Researcher: This site on a Chloropicon cupin mixes greasy side chains with charged ones, so a nanobody must cover the former without stranding the latter away from water.

The target is: MPPLEKQTFGQGDVKDFPKAQVVTNIHSNFRISKLTVQPGWKWSECIKPLAGTDSCQVAHCGVVTEGSMCVKMEDGTEQTFNAGDSFYIPPGHDGWVVGDTPMVGYEFATRSENVWNTDKKE

The starting nanobody is: EVQLVESGGGLVQAGESLRLSCAASGSTDLIYEIGWYRQPPGKQREGVAAIFLGYLEEYAESVKGRFAISKANAKNTVYLQMNSLRPEDTAVYYCKVIQYGKHYWGQGTQVTVSS

Computed backbone of the complex, before any changes:
């Protein structure tokens, strides 16, 4: 049984990307990631050059605590998430920060529940 | 340019474990995906486990709960811990990186699981 634990996000595993920062804390079998995403960030502009895919193929589950993010699915459906909203975003999307306020959100997963999108070949 | 070298393959009995290593060298900034694919005999190459954007771990359904991917930050090395191996896990295992839209593959390491 893992002990009672605390980890401040400022001391987590930090990854910097164009206009975005992700800090990850791992507790036992759980991953909690804080995303700070700047105005002007858009997946198709900032991450797509790294990925080489037409859209984001990673599922996300979490909450928005500050700012807003708009998500557009490949089928054209669109949703804006604001502070206080929880979300599940399936594979096959684009997303961008809305307005001039950074979006701050937290993504959660158990590390054993993520299922790879195996349609990606080569 | 990224160069990938796998190691750790071999012959084991069903139910045993192996750990694969992939050492990445060269220009390794802003890696989108680093992970493992496998090609079973007579079948197409399939994804096994990967880390996306340095934090998002994903697994094929058939290995979930048995395999674990991990990364050694100081050495640009990724590991695949394979537990409770089954004969259907027999394959050539390849390390793969995606960086700036380009795909890099290692030479592969053979894993054979006998019953």
């Amino acid at each position: 049984m893992p002990p009672l634990e605390k980890q401040t996000f400022g001391q987590g595993d930090v990854k910097d990307f164009p206009k975005a920062q992700v800090v990850t804390n791992i507790h036992s079998n759980f991953r909690i990631s804080k995303l700070t995403v700047q105005p002007g960030w858009k997946w198709s502009e900032c991450i797509k050059p790294l990925a080489g895919t037409d859209s984001c193929q990673v599922a996300h589950c979490g909450v928005v605590t500050e700012g807003s993010m708009c998500v557009k699915m490949e089928d054209g459906t669109e949703q804006t998430f604001n502070a206080g909203d929880s979300f599940y975003i399936p594979p096959g999307h684009d997303g961008w920060v809305v307005g001039d306020t950074p979006m701050v959100g937290y993504e959660f997963a158990t590390r054993s529940e993520n299922v790879w999108n195996t349609d990606k070949k080569e | 340019e990224v160069q990938l070298v796998e190691s750790g393959g071999g012959l084991v009995q069903a139910g045993e474990s192996l750990r694969l290593s992939c050492a990445a060298s060269g220009s390794t900034d802003l890696i989108y995906e680093i992970g493992w694919y496998r090609q079973p005999p007579g079948k197409q190459r399939e994804g096994v486990a990967a880390i996306f954007l340095g934090y998002l771990e994903e697994y094929a359904e058939s290995v979930k709960g048995r395999f674990a991917i991990s990364k050694a930050n100081a050495k640009n090395t990724v590991y695949l811990q394979m537990n409770s191996l089954r004969p259907e896990d027999t394959a050539v295992y390849y390390c793969k990186v995606i960086q700036y839209g380009k795909h890099y593959w290692g030479q592969g390491t053979q894993v054979t699981v006998s019953s």

Modeller: All structures and outcomes here are computed, and none is measured. Swaps are in the binder, and the residues they contact are the target's. Each variant is compared with the parent, the best design so far.

Researcher: Take Glu33Tyr/Leu53Trp/Glu58Phe. Leu53 rests on target Phe17, while Glu58 lies against Trp116 and Glu33 grazes it.

Modeller: It scores far below the parent, with no reliable pose. Three added rings may be too bulky.

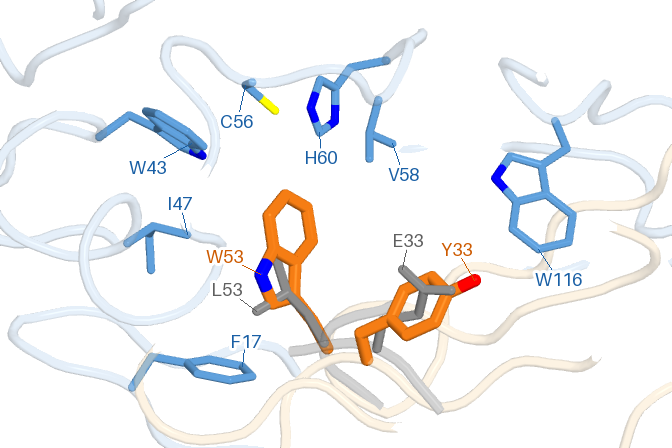
Leu53Trp and Glu33Tyr overlaid on the parent's pose near target Phe17 and Trp116, with old side chains gray, new ones orange and target residues blue. Each close-up shows one of several predicted models, with close polar atoms joined by dashes; the description keeps to bonds found in a majority of the models.

Researcher: What about Phe52Ile/Leu56Gly? Phe52 meets target Trp116, and Leu56 meets Val58.

Modeller: That is expected to hurt badly, and the placement becomes uncertain. Glycine may leave Val58 uncovered, though the pair obscures each swap's effect.

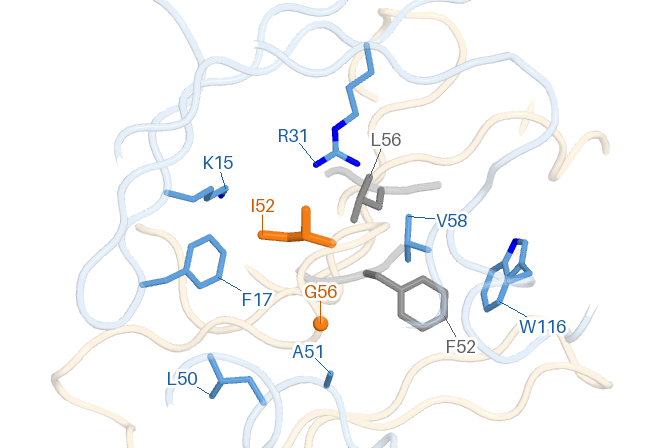
Phe52Ile/Leu56Gly with target Val58 and Trp116.

Researcher: And Leu53Phe/Tyr55Phe? Leu53 touches target Phe17. Tyr55 lies across Val22, Arg31 and Ser33 and hydrogen-bonds to Glu107.

Modeller: It falls far below the parent and has no trustworthy pose. Crowding at 53 or the missing hydroxyl could be responsible.

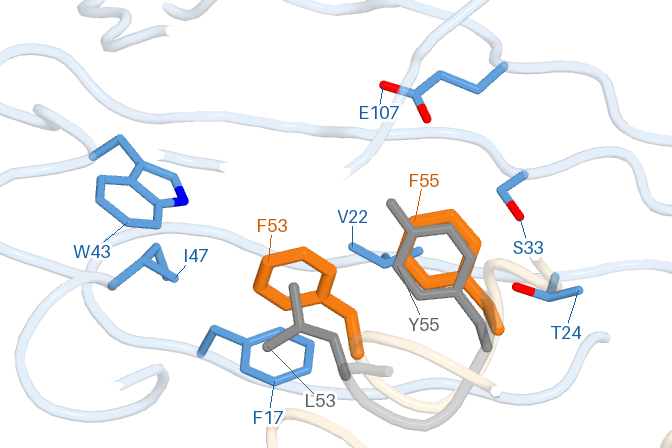
Leu53Phe/Tyr55Phe with target Phe17, Val22 and Glu107.

Researcher: Leu30Gly/Glu58Gln changes residues touching target Phe17 and Trp116, respectively.

Modeller: This scores above the parent and replaces it. Gly30 only brushes Leu50, while Gln58 contacts Val58, Asn114 and Trp116. A neutral amide may suit that partly greasy patch better than a charge, but either swap could contribute. Binder Tyr55 loses its Glu107 bond, which therefore seems dispensable.

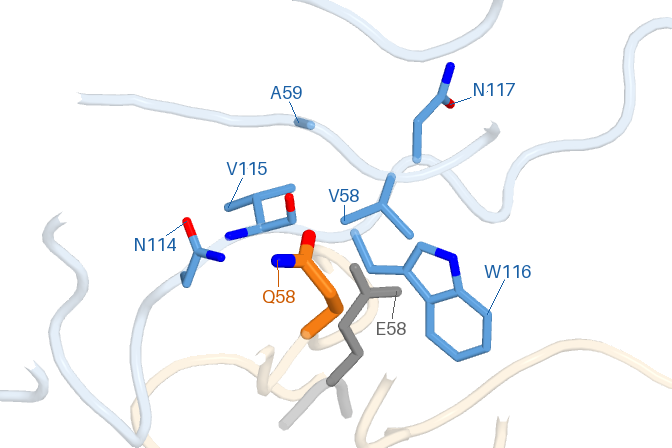
Glu58Gln with target Val58, Asn114 and Trp116.

Researcher: How about Tyr100Lys, where the ring leans on target Leu50?

Modeller: It scores about level, so the parent stays. Lysine merely skims Pro49 and Leu50, suggesting the ring adds little.

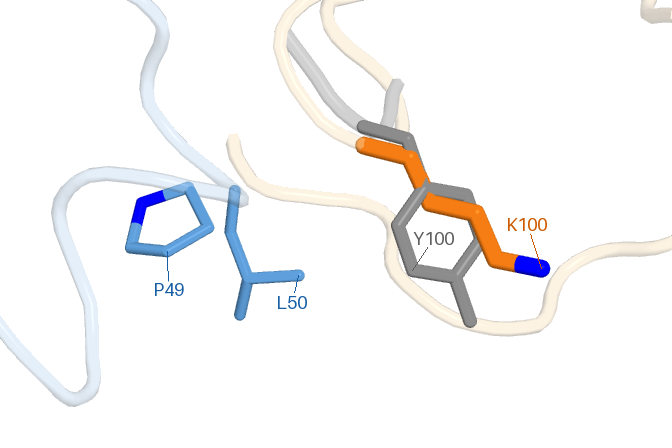
Tyr100Lys beside target Pro49 and Leu50.

Researcher: Leu53Glu/Leu56Val? Leu53 now contacts target Phe17 and Ile47, and Leu56 covers Val58.

Modeller: The pair is expected to hurt. Val56 retains Val58, but Glu53 makes only glancing contacts, probably because a carboxylate suits this largely nonpolar pocket poorly. Binder Tyr55 regains its Glu107 bond and Lys71 forms a salt bridge to Asp13, without making up the loss.

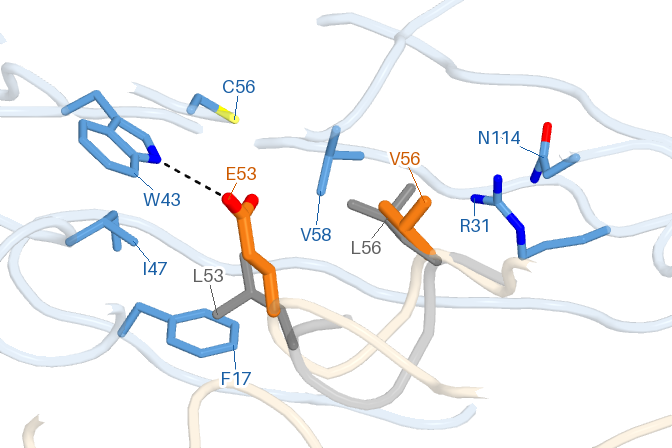
Leu53Glu/Leu56Val with target Phe17, Ile47 and Val58.

Researcher: Consider Tyr59Ile/Tyr100Ile. Tyr59 lies on target Arg111 and Ser112, hydrogen-bonds to Arg111's backbone, and pairs backbones with Asn114 and Trp116. Tyr100 touches Leu50.

Modeller: The variant scores far below the parent, without a dependable pose. Isoleucine branches close to the backbone, which might disturb the pairing at 59.

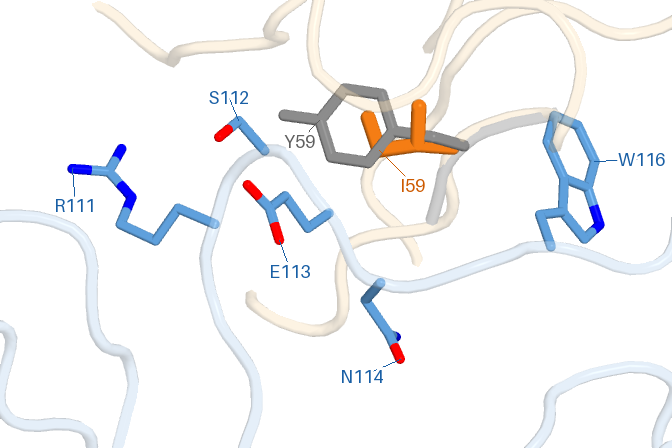
Tyr59Ile overlaid on the parent's pose near target Arg111, Asn114 and Trp116.

Researcher: And Tyr32Leu/Tyr55Thr? Tyr32 covers target Ile47, Leu50 and Ala51. Tyr55 spans Val22, Arg31 and Ser33, with a backbone hydrogen bond to Arg31.

Modeller: These are expected to hurt greatly. No clear pose emerges, perhaps because smaller side chains cannot cover either patch.

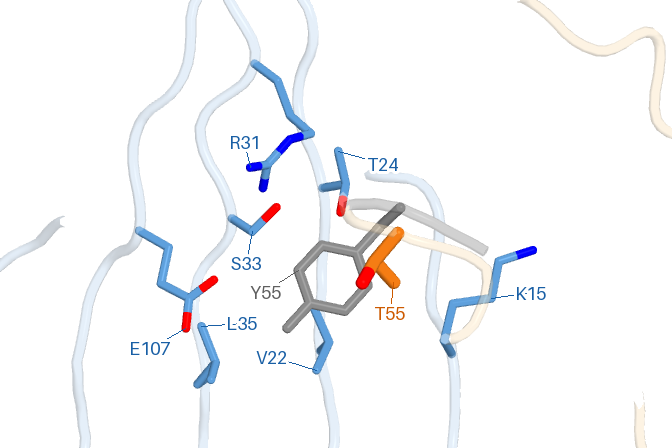
Tyr55Thr overlaid on the parent's pose near target Val22, Arg31 and Ser33.

Researcher: Tyr32Met/Tyr59Phe alters the tyrosines on the target's Leu50 helix and Arg111 loop.

Modeller: It lands far below the parent, its placement unresolved. Methionine lacks the flat ring and phenylalanine the hydroxyl, and either might matter.

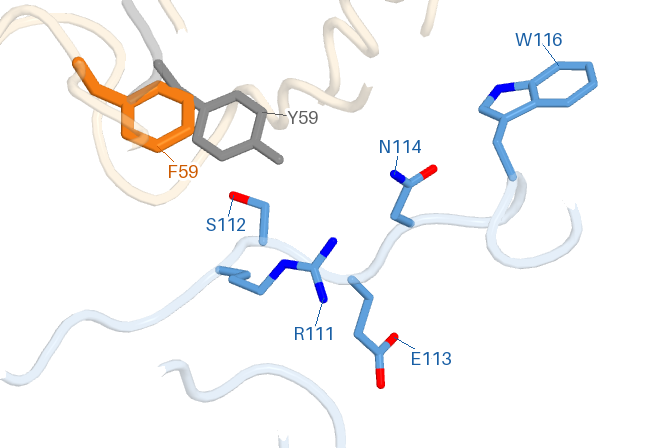
Tyr59Phe with target Arg111 and Ser112.

Researcher: What does Leu56Ile do at the contact with target Val58?

Modeller: It is expected to help, and becomes the parent. Ile56 still covers Val58, and its branching may fit better. Elsewhere, binder His103 and Trp105 gain contact with Glu122, while Gln58 leaves Val58.

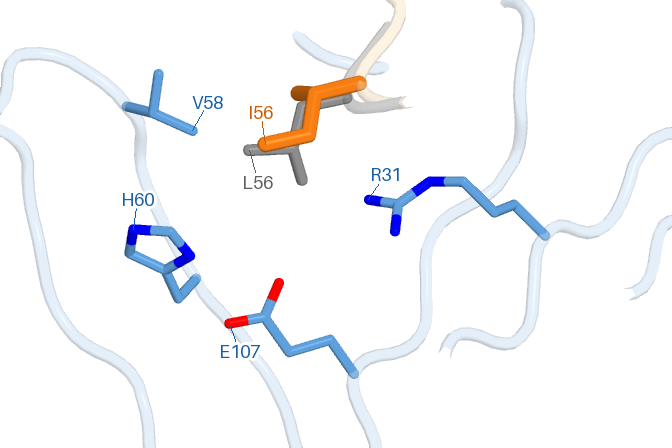
Leu56Ile with target Val58 and His60.

Researcher: Gly54Thr/Tyr55Ile? Gly54 grazes target Lys15, and Tyr55 rests on Val22, Arg31 and Ser33.

Modeller: That scores far below the parent and cannot be placed reliably. The binder's loop may need glycine's flexibility, tyrosine's broad face, or both.

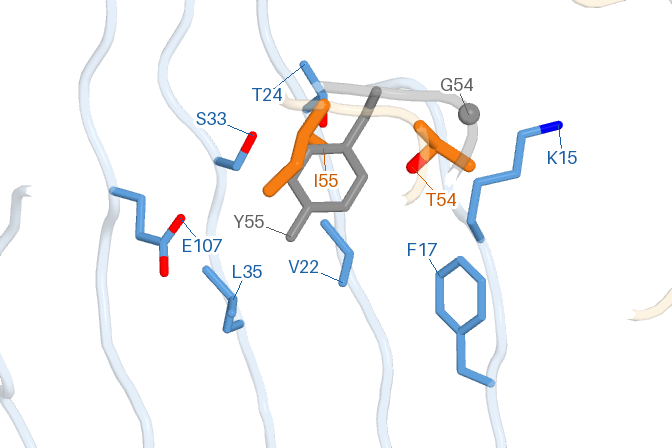
Gly54Thr/Tyr55Ile with target Lys15, Val22 and Ser33.

Researcher: Take Tyr100Phe/Gly101Tyr. Tyr100 touches target Leu50, and Gly101 makes backbone-to-backbone hydrogen bonds with Pro49 and Leu50.

Modeller: It is expected to hurt severely. The binder adopts a different pose, with Phe100 on Ala59 and Pro91, and Tyr101 bonding to Cys61's backbone. A ring at 101 probably obstructs the close approach that glycine allows.

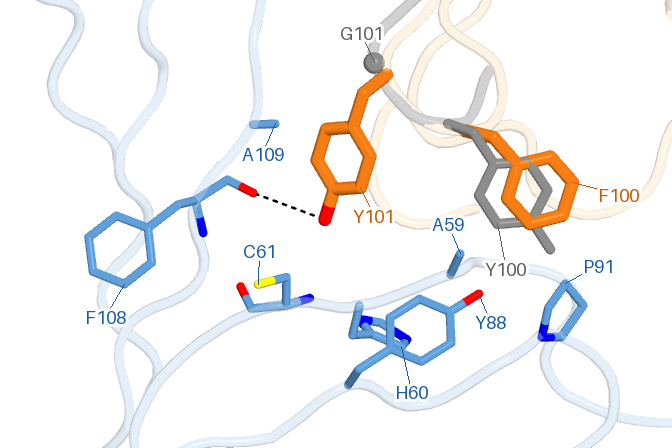
Tyr100Phe/Gly101Tyr near target Ala59, Cys61 and Pro91, with the parent overlaid on the new pose.

Researcher: What about Gly30Phe/Tyr32Lys? Gly30 brushes target Leu50, and Tyr32 covers Ile47, Leu50 and Ala51.

Modeller: It comes out far below the parent, with no convincing pose. Charge against that greasy helix, or bulk at 30, could explain it.

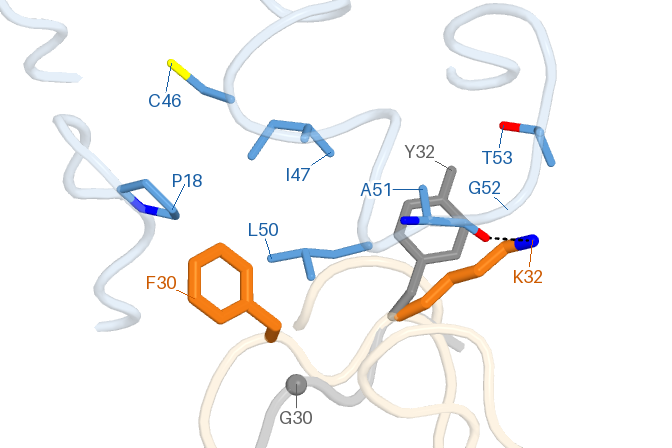
Gly30Phe/Tyr32Lys with target Ile47, Leu50 and Ala51.

Researcher: And Tyr59Thr/Ile98Leu? Tyr59 lies on target Arg111 and Ser112, pairing backbones with Asn114 and Trp116. Ile98 skims Leu50 and Ala51.

Modeller: This scores below the parent. Leu98 settles onto Ala51, but Thr59 holds no lasting contact, and binder Trp105 leaves Glu122. Losing the grip on the loop plausibly outweighs the gain.

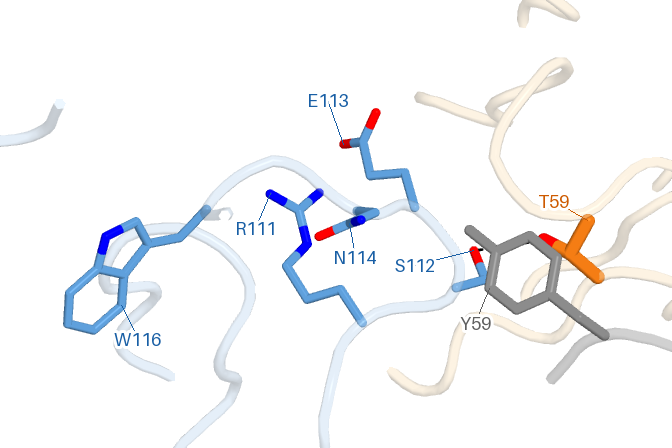
Tyr59Thr with target Arg111, Asn114 and Trp116.

Researcher: Gln99Arg/His103Asn? Gln99 grazes target Leu50, and His103 rests against Glu122.

Modeller: Together they are expected to help, and both are carried forward. Arg99 still only grazes Leu50 and Asn103 has no steady partner, so their own contacts don't explain it. Binder Glu33 gains a salt bridge to Lys121, a possible indirect benefit.

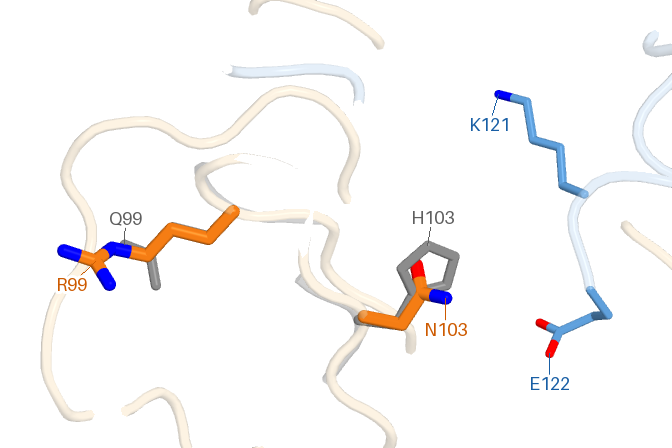
Gln99Arg/His103Asn with target Lys121 and Glu122.

Researcher: Consider Leu53Phe/Tyr59Ser. Leu53 meets target Phe17 and Ile47, while Tyr59 contacts Arg111, Asn114 and Trp116.

Modeller: The result is far below the parent, and the pose is uncertain. Phenylalanine may overfill the pocket, while serine may leave the loop unsupported.

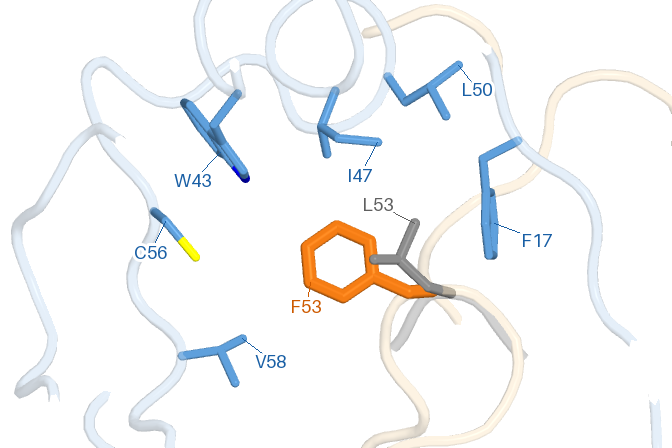
Leu53Phe overlaid on the parent's pose near target Phe17 and Ile47.

Researcher: Phe52Tyr/Ile56Leu changes the residues against target Trp116 and Val58, respectively.

Modeller: It is expected to hurt. Tyr52 shifts to Val58, Leu56 makes only faint contacts, binder Tyr37 and Ala50 lose Trp116, and Glu33's salt bridge goes. Leucine already scores below isoleucine at 56, so the reversal probably contributes.

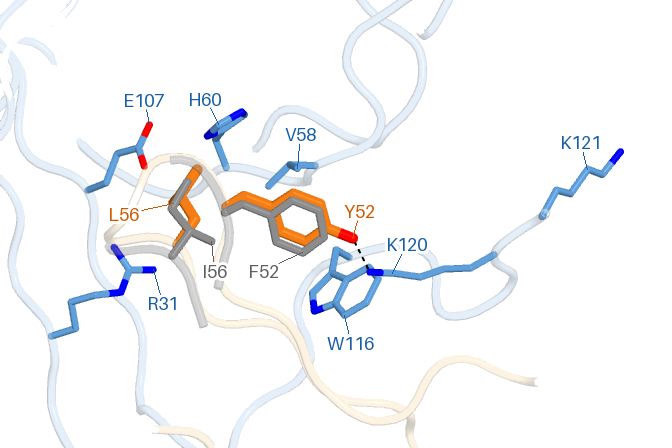
Phe52Tyr/Ile56Leu with target Val58, Trp116 and Lys121.

Researcher: And Ile34Val/Phe52Ile/Tyr100Lys? Ile34 has no stable target contact, Phe52 meets Trp116, and Tyr100 meets Leu50.

Modeller: It scores above the parent and takes its place. Val34 also lacks a partner, Ile52 brushes Val58, and Lys100 skims Pro49 and Leu50. Binder Glu33 loses its salt bridge, but Lys71 no longer sits near target Lys15. Less repulsion might help, though the contacts give no clear explanation.

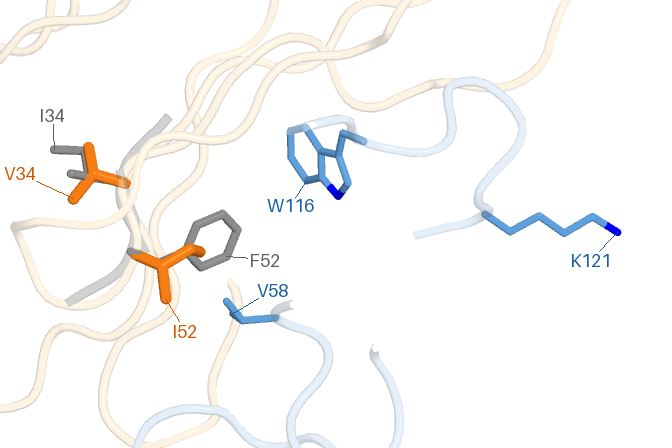
Ile34Val and Phe52Ile with target Val58, Trp116 and Lys121.

Researcher: Which design is best overall?

Modeller: That one, combining Leu30Gly/Ile34Val/Phe52Ile/Leu56Ile/Glu58Gln/Gln99Arg/Tyr100Lys/His103Asn. It scores far above the start, with a confidently predicted interface.

Its sequence is: EVQLVESGGGLVQAGESLRLSCAASGSTDGIYEVGWYRQPPGKQREGVAAIILGYIEQYAESVKGRFAISKANAKNTVYLQMNSLRPEDTAVYYCKVIRKGKNYWGQGTQVTVSS

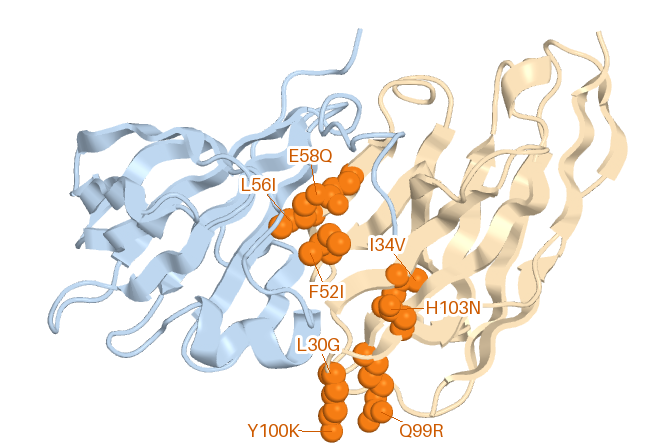
The final complex, with the target pale blue, the binder pale orange and side chains that differ from the start as orange spheres.

Researcher: What does this target want from a binder?

Modeller: The predictions favor tyrosines at binder positions 32 and 55, covering the target's Leu50 helix and the strand surface around Val22. They favor medium aliphatic side chains nearby: Leu53 on Phe17, and Ile56, the only gain isolated to one swap, on Val58. Binder Tyr37, Ala50 and a neutral Gln58 surround target Trp116, Glu57 pairs with Arg111, and Gly101 bonds to the helix backbone. Tyr59 seems worth keeping, although its loop contacts are not evident in the final model. Positions 52 and 100 can do without rings.

Variants with rings or charge at 53, shorter side chains at 56, bulk at 101, or replacements for Tyr32, Tyr55 or Tyr59 all score below their parents. Those swaps always come with others, so each warning is an inference.